User: A bacterial protein, the YCII-related domain-containing protein, offers a nanobody a helical surface where positive charges, negative charges and small greasy patches sit side by side. A binder has to answer each charge with its opposite without burying any of them against the wrong partner. These are the sequences to start from.
Target: MNYYALTYKTADNYLEERPKYRAEHLKLATEFVEKGYLVLGGAMENPADEALLIFKAESDKIAISFAENDPYVKNGLVKLWSVRKWNVVVNSFEK
Starting nanobody: QVQLVESGGGSVQAGGSLRLSCAASGYILEIFFTAWFRQAPGKGDERVAVIRSDSGSTNYADSVKGRFTISQDNAKNTVYLQMNSLKPEDTALYYCASLVLNEDDVLTRNWGQGTQVTVSS

This is the structural model for those sequences.
Amino acid sequence: MNYYALTYKTADNYLEERPKYRAEHLKLATEFVEKGYLVLGGAMENPADEALLIFKAESDKIAISFAENDPYVKNGLVKLWSVRKWNVVVNSFEK
Amino acid sequence: QVQLVESGGGSVQAGGSLRLSCAASGYILEIFFTAWFRQAPGKGDERVAVIRSDSGSTNYADSVKGRFTISQDNAKNTVYLQMNSLKPEDTALYYCASLVLNEDDVLTRNWGQGTQVTVSS
């Protein structure tokens, strides 16, 4: 199991248009959480020009699939996205 | 604040049955799924069953498939685990967790404290 970082660069209309797609976006997120893939997600603040989503999976294909099915990406709220393997050396999250 | 409270645990002979309940209360905008976990002494946690609240779709661990049934009563915000054909290896602390949309509009996982199930041979 590896960690992957999905990074979004948001479009200028992101905050304005986000309410239109939020329900569908959250539904997708809950599916990935239920399968054990999506660990954390959220937009930056001041400005909300980036978002970061952290996945735990065996390959980057899981994070890529999320982006490709994300209504925020499909409807132009995200200008650019990328997935990188995140080499985690500090992990204080415990069960 | 969301609270989950389990009940229905206890001691039973092998081959017996128990029904666990997981009741959710507090400020909840939406529940998305609820899962039952168990932890036997000296072992890691095992997710034994999950139910999606909107569809009712379920999934089971192989170790309990055919013996345990998860169900929900959305009017009561309660999820049940019917446990049949119990075996000594089913002895564990059983606890539930739900993914909810809280009052701050954040998706969070909330955990119960658990209910003990003891199966004697």

Model: Nothing here has been measured at the bench; structures and effects alike are computed. Numbering runs sequentially along each chain. The target's site comprises Arg22, Ala23, Leu26, Lys27, Thr30, Glu31, Val33 and Glu34. In the starting model, the binder's Asp54 forms a salt bridge with Lys27, and the side chain of its framework Arg47 hydrogen-bonds to the backbone of Glu34. The three binding loops, the CDRs, supply the other contacts.

User: Take p.Phe32Asn in CDR1 together with p.Asp105Glu in CDR3. Phe32 packs on the target's Thr30, while Asp105 pairs with Arg22 through a salt bridge and a backbone hydrogen bond. Would this double mutant hurt how the binder sticks to the target?

Model: Yes, it's predicted to hurt, and badly. Neither new residue is placed reliably in the model, so its contacts can't be read. Asparagine gives up a greasy aromatic ring, which may be part of the problem, but this mutant can't divide the blame between the mutations. The parent sequence stays as it was.

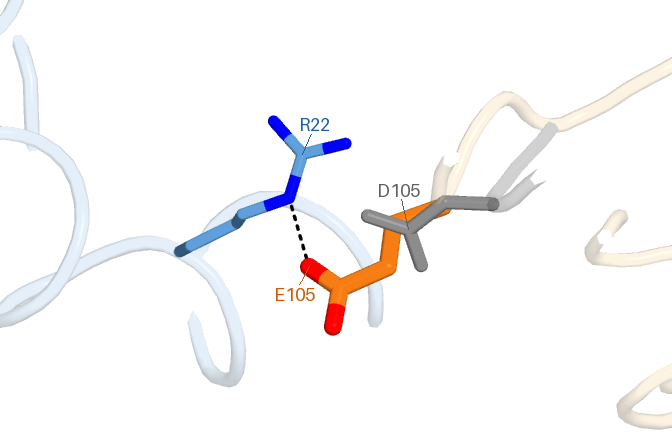
Close-up of p.Asp105Glu, with the old side chain in gray, the new one in orange and the target's Arg22 in blue. Each close-up shows one of several predicted models, with close polar atoms joined by dashes; the text goes by what most predictions agree on, which may be fewer bonds.

User: Now p.Val50Tyr, in CDR2. Val50 packs on the target's Glu34. Assuming this mutant were built, would it beat the parent sequence at binding?

Model: Probably not; they'd be about even by prediction. Tyr50 still packs on Glu34 and adds a hydrogen bond to it. That looks like an improvement on paper, yet no predicted gain follows, and the contacts don't say why. The parent sequence is kept.

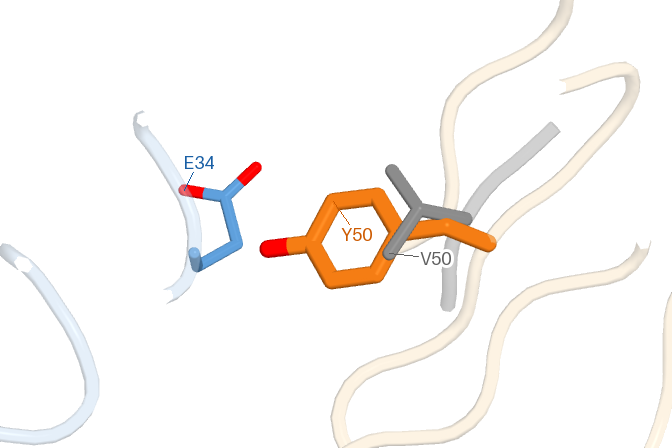
Close-up of p.Val50Tyr beside the target's Glu34.

User: In CDR3, Leu99 packs on the target's Thr30 and Val33. Tell me plainly whether p.Leu99Asn helps or harms binding.

Model: Harms, by a large predicted margin. The model no longer places residue 99 with any confidence. The likely reason is polarity: asparagine is a poor substitute for a greasy side chain that sits against Val33. The mutation is not carried forward.

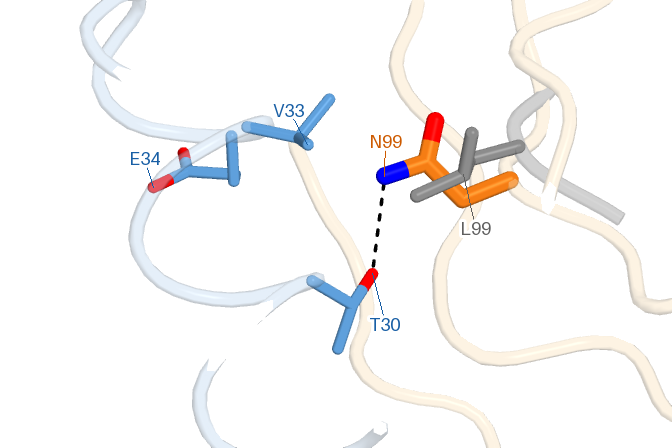
Close-up of p.Leu99Asn near the target's Thr30, Val33 and Glu34.

User: Sorry for my English, but I want to ask about p.Phe32Tyr with p.Phe33Ser, both in CDR1. Phe32 packs on Thr30, and Phe33 packs on Val33 and Glu34. After these mutations, is the binding to the target going down?

Model: No, it's predicted to go up instead, so this mutant becomes the parent sequence. Tyr32 packs on Leu26 and Thr30. Ser33 packs on Glu34 and hydrogen-bonds to it. Elsewhere, the binder's Leu99 now reaches Glu34 and its Arg109 forms a salt bridge there, while Arg52 loses a hydrogen bond to Thr30 and Leu107 loses its packing on Thr30. A small polar residue probably suits charged Glu34 better than a phenylalanine does, though the two mutations arrive together.

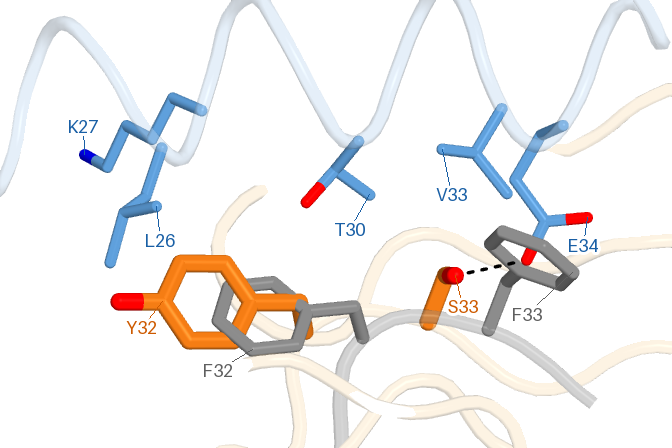
Close-up of p.Phe33Ser and p.Phe32Tyr with the target's Leu26, Lys27, Thr30, Val33 and Glu34.

User: That salt bridge from Arg109, in CDR3, to Glu34 interests me. Would p.Arg109Met hurt how the binder sticks to the target?

Model: Yes, it's predicted to hurt. Met109 makes only a marginal contact with Val33. Arg52 picks up a salt bridge with Glu34, but Ser33 and Val50 stop packing on that residue. Methionine has no charge to offer Glu34, which probably explains the loss. Arg109 stays.

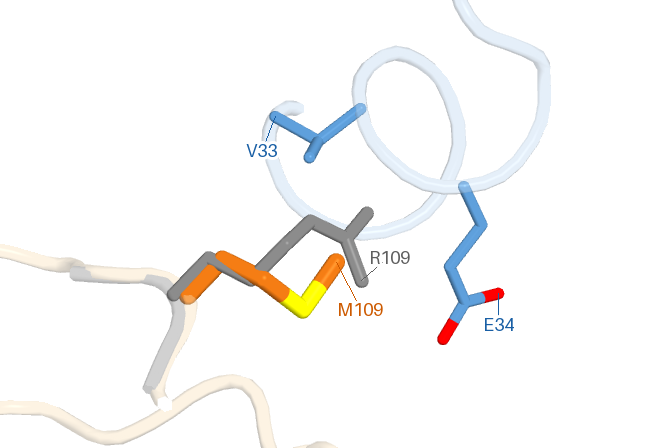
Close-up of p.Arg109Met with the target's Val33 and Glu34.

User: Tyr32 now packs on Leu26 and Thr30. Assuming p.Tyr32Phe were built, would it beat the parent sequence at binding?

Model: Probably not; the prediction puts them level. Phe32 packs on the same target residues, so the tyrosine's hydroxyl seems dispensable. It also tells us something about the earlier pair: with Phe32 restored and Ser33 kept, the predicted benefit remains, which points to Ser33 as its main source. Tyr32 stays in the parent sequence.

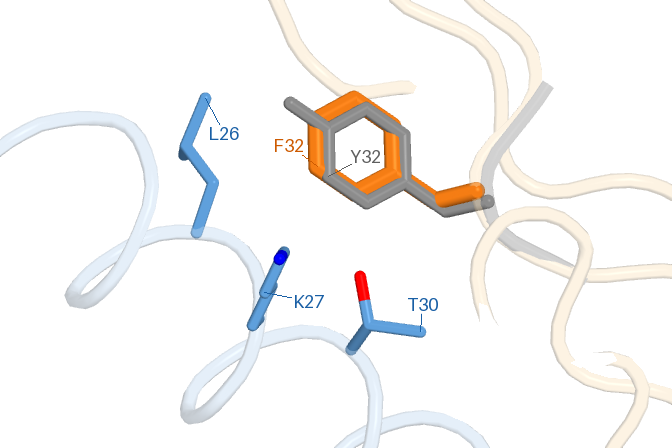
Close-up of p.Tyr32Phe with the target's Leu26, Lys27 and Thr30.

User: Leu107, in CDR3, sits at the edge of Leu26 and Thr30 with only slight contact. Tell me plainly whether p.Leu107Pro helps or harms binding.

Model: Neither, really, according to the prediction. Pro107 packs more firmly on Leu26 and Thr30, and Arg52 regains a hydrogen bond to Thr30, but the overall result doesn't move. Proline is still nonpolar, which may be why it's tolerated. The parent sequence is unchanged.

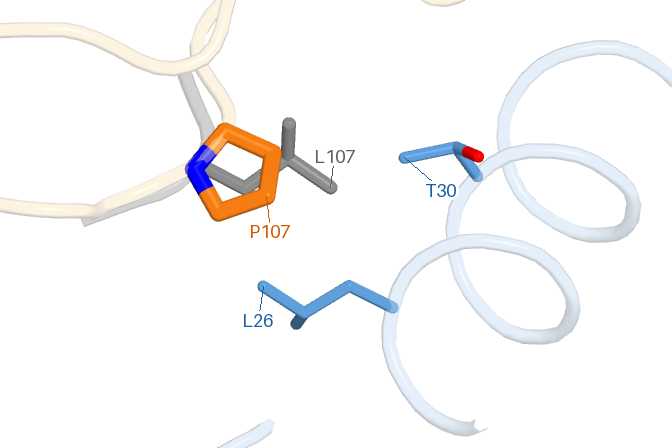
Close-up of p.Leu107Pro with the target's Leu26 and Thr30.

User: Sorry for my English again. Ser53, in CDR2, has no lasting contact with the target. After the p.Ser53Thr mutation, is the binding going down?

Model: No, it's predicted to go up, and Thr53 joins the parent sequence. Thr53 makes no lasting contact either. The one listed change is next door, where Arg52 now packs on Thr30. Any benefit may therefore be indirect, but the contacts don't really explain it.

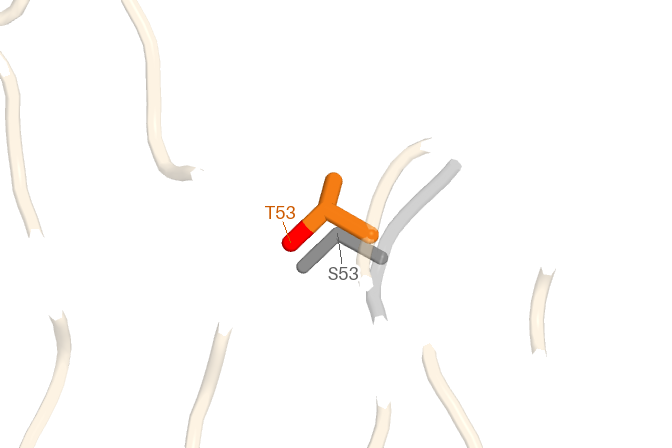
Close-up of p.Ser53Thr, where no target residue is close enough to be drawn.

User: Consider p.Tyr32Val with p.Asp105Tyr. Tyr32 packs on Leu26, Lys27 and Thr30 in the current parent, and Asp105 holds Arg22 by a salt bridge and a backbone hydrogen bond. Would this mutant hurt how the binder sticks to the target?

Model: Yes, it's predicted to hurt, by a wide margin. Neither replacement has a trustworthy position in the model. Tyrosine lacks the negative charge that Asp105 offers Arg22, a plausible cause, but valine also removes an aromatic ring and the effects can't be separated. Both original residues stay.

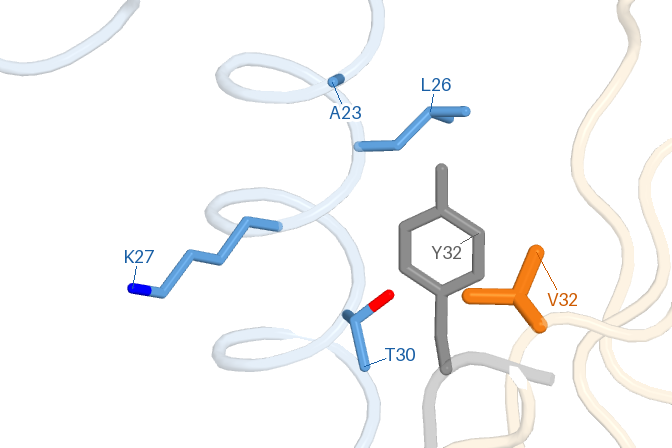
Close-up of p.Tyr32Val with the target's Ala23, Leu26, Lys27 and Thr30.

User: Back to position 50, where Val50 packs on Glu34. Assuming p.Val50Leu were built, would it beat the parent sequence at binding?

Model: Most likely, yes, by prediction, and Leu50 is carried forward. It packs on Glu34 just as valine did, so the listed contacts don't account for the gain. Size alone is no safe explanation, since the larger tyrosine brought no advantage in the starting background.

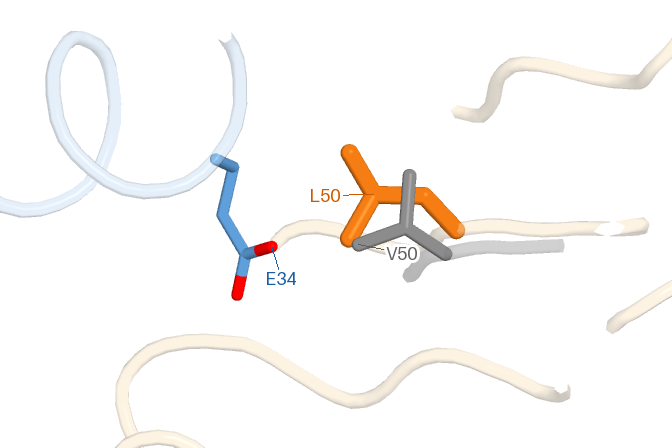
Close-up of p.Val50Leu beside the target's Glu34.

User: Ser33 packs on Glu34 and hydrogen-bonds to it. Tell me plainly whether p.Ser33Ile helps or harms binding.

Model: Harms, and the predicted drop is large. Ile33 packs on Thr30 and Glu34 but can't replace the hydrogen bond. Leu107 gains packing on Thr30, and the side chain of Arg109 gains a hydrogen bond to the backbone of Val33. Against that, Tyr32 loses Lys27, while Arg47 and Arg52 lose side-chain hydrogen bonds to the backbones of Glu34 and Lys27, respectively. A greasy side chain is probably a poor match for charged Glu34. Ser33 stays.

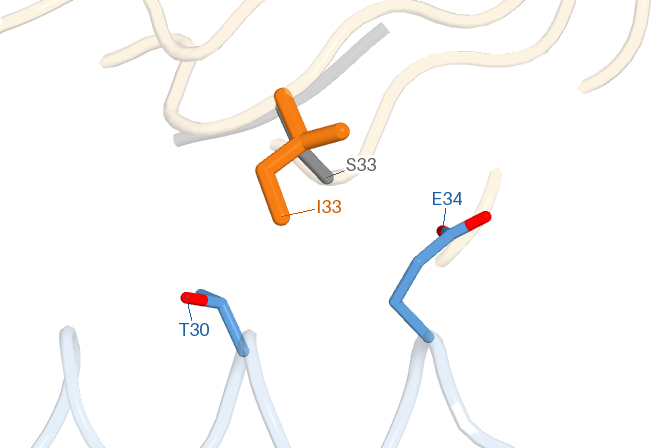
Close-up of p.Ser33Ile with the target's Thr30 and Glu34.

User: Sorry for my English, one about Arg52 in CDR2. It packs on Thr30 and Glu31, and its side chain hydrogen-bonds to the backbone of Lys27. After the p.Arg52Tyr mutation, is the binding going down?

Model: No, the prediction has it going up, and Tyr52 enters the parent sequence. It packs on Thr30, Glu31 and Glu34, giving up the hydrogen bond at Lys27. One likely reason is that tyrosine removes a positive charge from the neighborhood of positively charged Lys27.

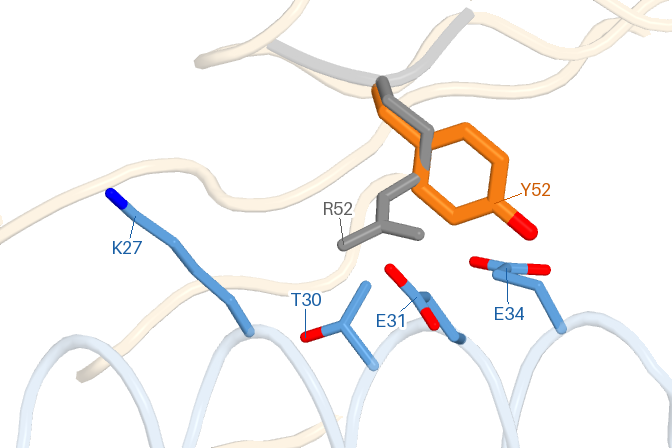
Close-up of p.Arg52Tyr with the target's Lys27, Thr30, Glu31 and Glu34.

User: So does Tyr52 need its hydroxyl? It packs on Thr30, Glu31 and Glu34. Would p.Tyr52Phe hurt how the binder sticks to the target?

Model: No, likely no real effect. Phe52 packs on the same residues, which suggests that the aromatic ring matters more here than the hydroxyl. With no predicted gain, the parent sequence keeps Tyr52.

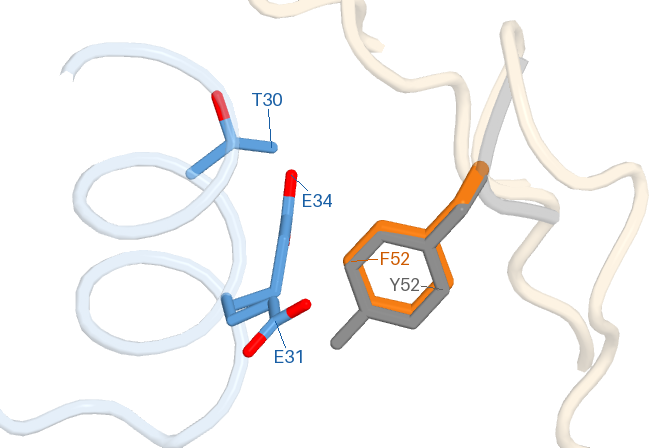
Close-up of p.Tyr52Phe with the target's Thr30, Glu31 and Glu34.

User: What about p.Ser33Phe with p.Leu50Val? Ser33 packs on and hydrogen-bonds to Glu34, and Leu50 packs on Glu34 too. Assuming this mutant were built, would it beat the parent sequence at binding?

Model: Probably not; it would fall well short by prediction. Phe33 packs on Thr30, Val33 and Glu34, and Val50 still packs on Glu34. Tyr52 gains a hydrogen bond to Glu34 and Arg109 gains one to the backbone of Val33, but Tyr32 loses Leu26 and Lys27, and Tyr52 loses Glu31. As with isoleucine, a bulky greasy residue at 33 probably suits Glu34 poorly, although the change at 50 may contribute. Neither mutation is kept.

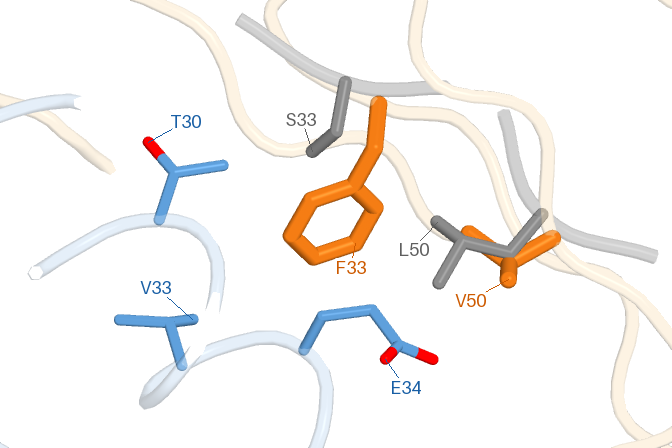
Close-up of p.Ser33Phe and p.Leu50Val with the target's Thr30, Val33 and Glu34.

User: Could an aromatic residue replace Arg109 and its salt bridge with Glu34? Tell me plainly whether p.Arg109Tyr helps or harms binding.

Model: Harms, by prediction. Tyr109 packs on Val33 and Glu34 and hydrogen-bonds to Glu34, so contact isn't lacking. What's missing is the positive charge, the probable reason that tyrosine falls short just as methionine did. Arg109 stays.

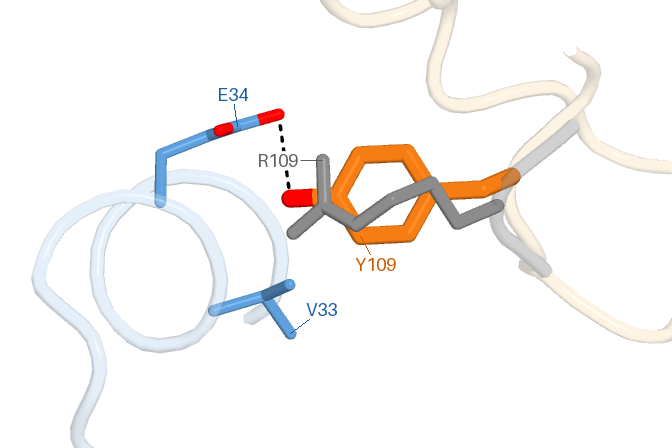
Close-up of p.Arg109Tyr with the target's Val33 and Glu34.

User: Sorry for my English, I ask about p.Leu50Val with p.Arg109Pro. Leu50 packs on Glu34, and Arg109 has its salt bridge there. After these mutations, is the binding to the target going down?

Model: Yes, it's predicted to go down a long way. Val50 keeps packing on Glu34, but Pro109 has no lasting contact with the target. Losing the charge pair with Glu34 is a likely contributor, though the mutant doesn't isolate it from the change at 50. The parent sequence stands.

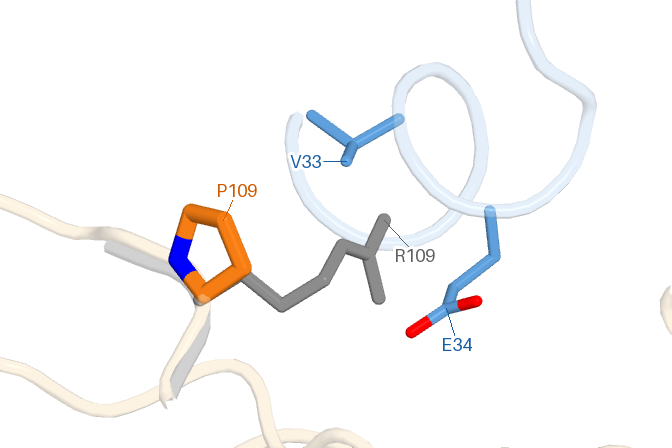
Close-up of p.Arg109Pro with the target's Val33 and Glu34.

User: Now p.Tyr52Phe with p.Asp105Glu. Tyr52 packs on Thr30, Glu31 and Glu34; Asp105 has its salt bridge and backbone hydrogen bond with Arg22. Would this mutant hurt how the binder sticks to the target?

Model: No, likely no real effect. Phe52 keeps all of that packing, and Glu105 keeps both interactions with Arg22. Glutamate carries the same negative charge as aspartate, which probably explains the tolerance. It also hints that p.Phe32Asn did more of the damage in the very first mutant, though the backgrounds differ. The parent sequence remains.

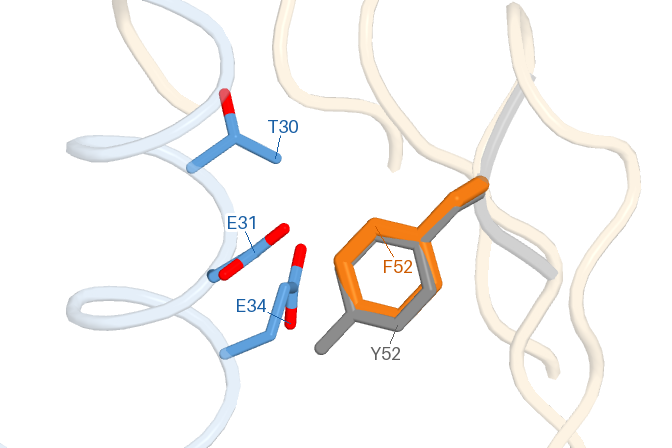
Close-up of p.Tyr52Phe with the target's Thr30, Glu31 and Glu34.

User: Leu107 packs on Leu26 in the current parent. Assuming p.Leu107Thr were built, would it beat the parent sequence at binding?

Model: Probably not; it would fall far short by prediction, and Thr107 has no dependable position in the model. Threonine is more polar than leucine, a likely handicap beside greasy Leu26. Nonpolar proline was tolerated here, albeit in an earlier background. Leu107 stays.

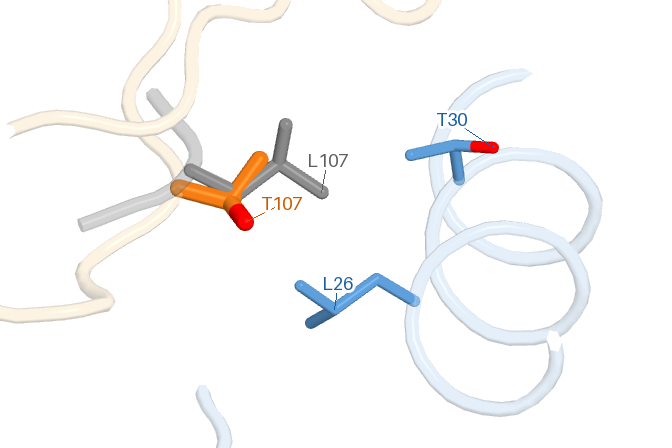
Close-up of p.Leu107Thr with the target's Leu26 and Thr30.

User: Which sequence does that leave as the overall best?

Model: The one carrying p.Phe32Tyr, p.Phe33Ser, p.Val50Leu, p.Arg52Tyr and p.Ser53Thr. It's predicted to bind far better than the starting nanobody.
Best design: QVQLVESGGGSVQAGGSLRLSCAASGYILEIYSTAWFRQAPGKGDERVALIYTDSGSTNYADSVKGRFTISQDNAKNTVYLQMNSLKPEDTALYYCASLVLNEDDVLTRNWGQGTQVTVSS

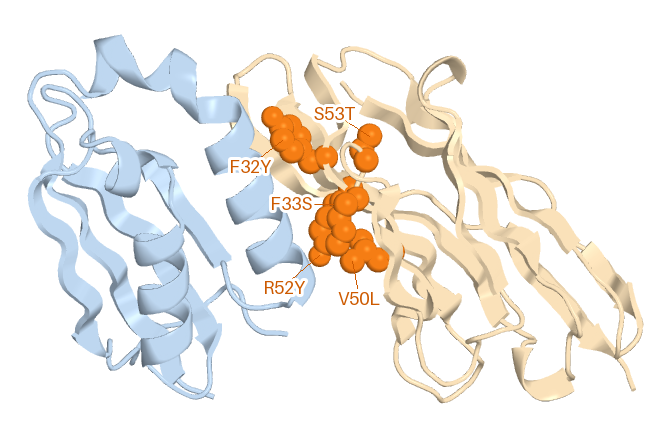
The whole final complex, with the target in pale blue, the binder in pale orange and the side chains that differ from the start as orange spheres.

User: What, then, does this target want from a binder?

Model: The predictions favor matching each patch of the helical surface in kind. Glu34 is the hub. They favor a positive charge at binder position 109, where methionine and tyrosine both fall short, and a small polar serine at 33 rather than isoleucine or, less certainly, phenylalanine. Leucine is preferred over valine at 50, for reasons the contacts leave open.

Around Leu26, Thr30 and Val33, the binder needs greasy or aromatic surface. Leucine at 99 shouldn't become asparagine. Position 107 accepts leucine or proline but not threonine. At 32 and 52, tyrosine and phenylalanine look interchangeable, and tyrosine at 52 is favored over arginine, which brings a like charge near Lys27.

Arg22 calls for a negative charge at 105. Aspartate serves, and glutamate appears to as well, while tyrosine there was tried only alongside another change. Asp54 pairs with Lys27 and Arg47 with Glu34 in the final model, but neither was varied, so their importance is only inferred. Threonine at 53 is favored without touching the target.

The main things to avoid are losing the charge partners of Glu34 and Arg22, putting greasy bulk at 33, and placing polar side chains where leucine meets the greasy patch. More contacts don't guarantee a better prediction: tyrosine at 50 and at 109 each hydrogen-bonds to Glu34, and neither improves on its parent.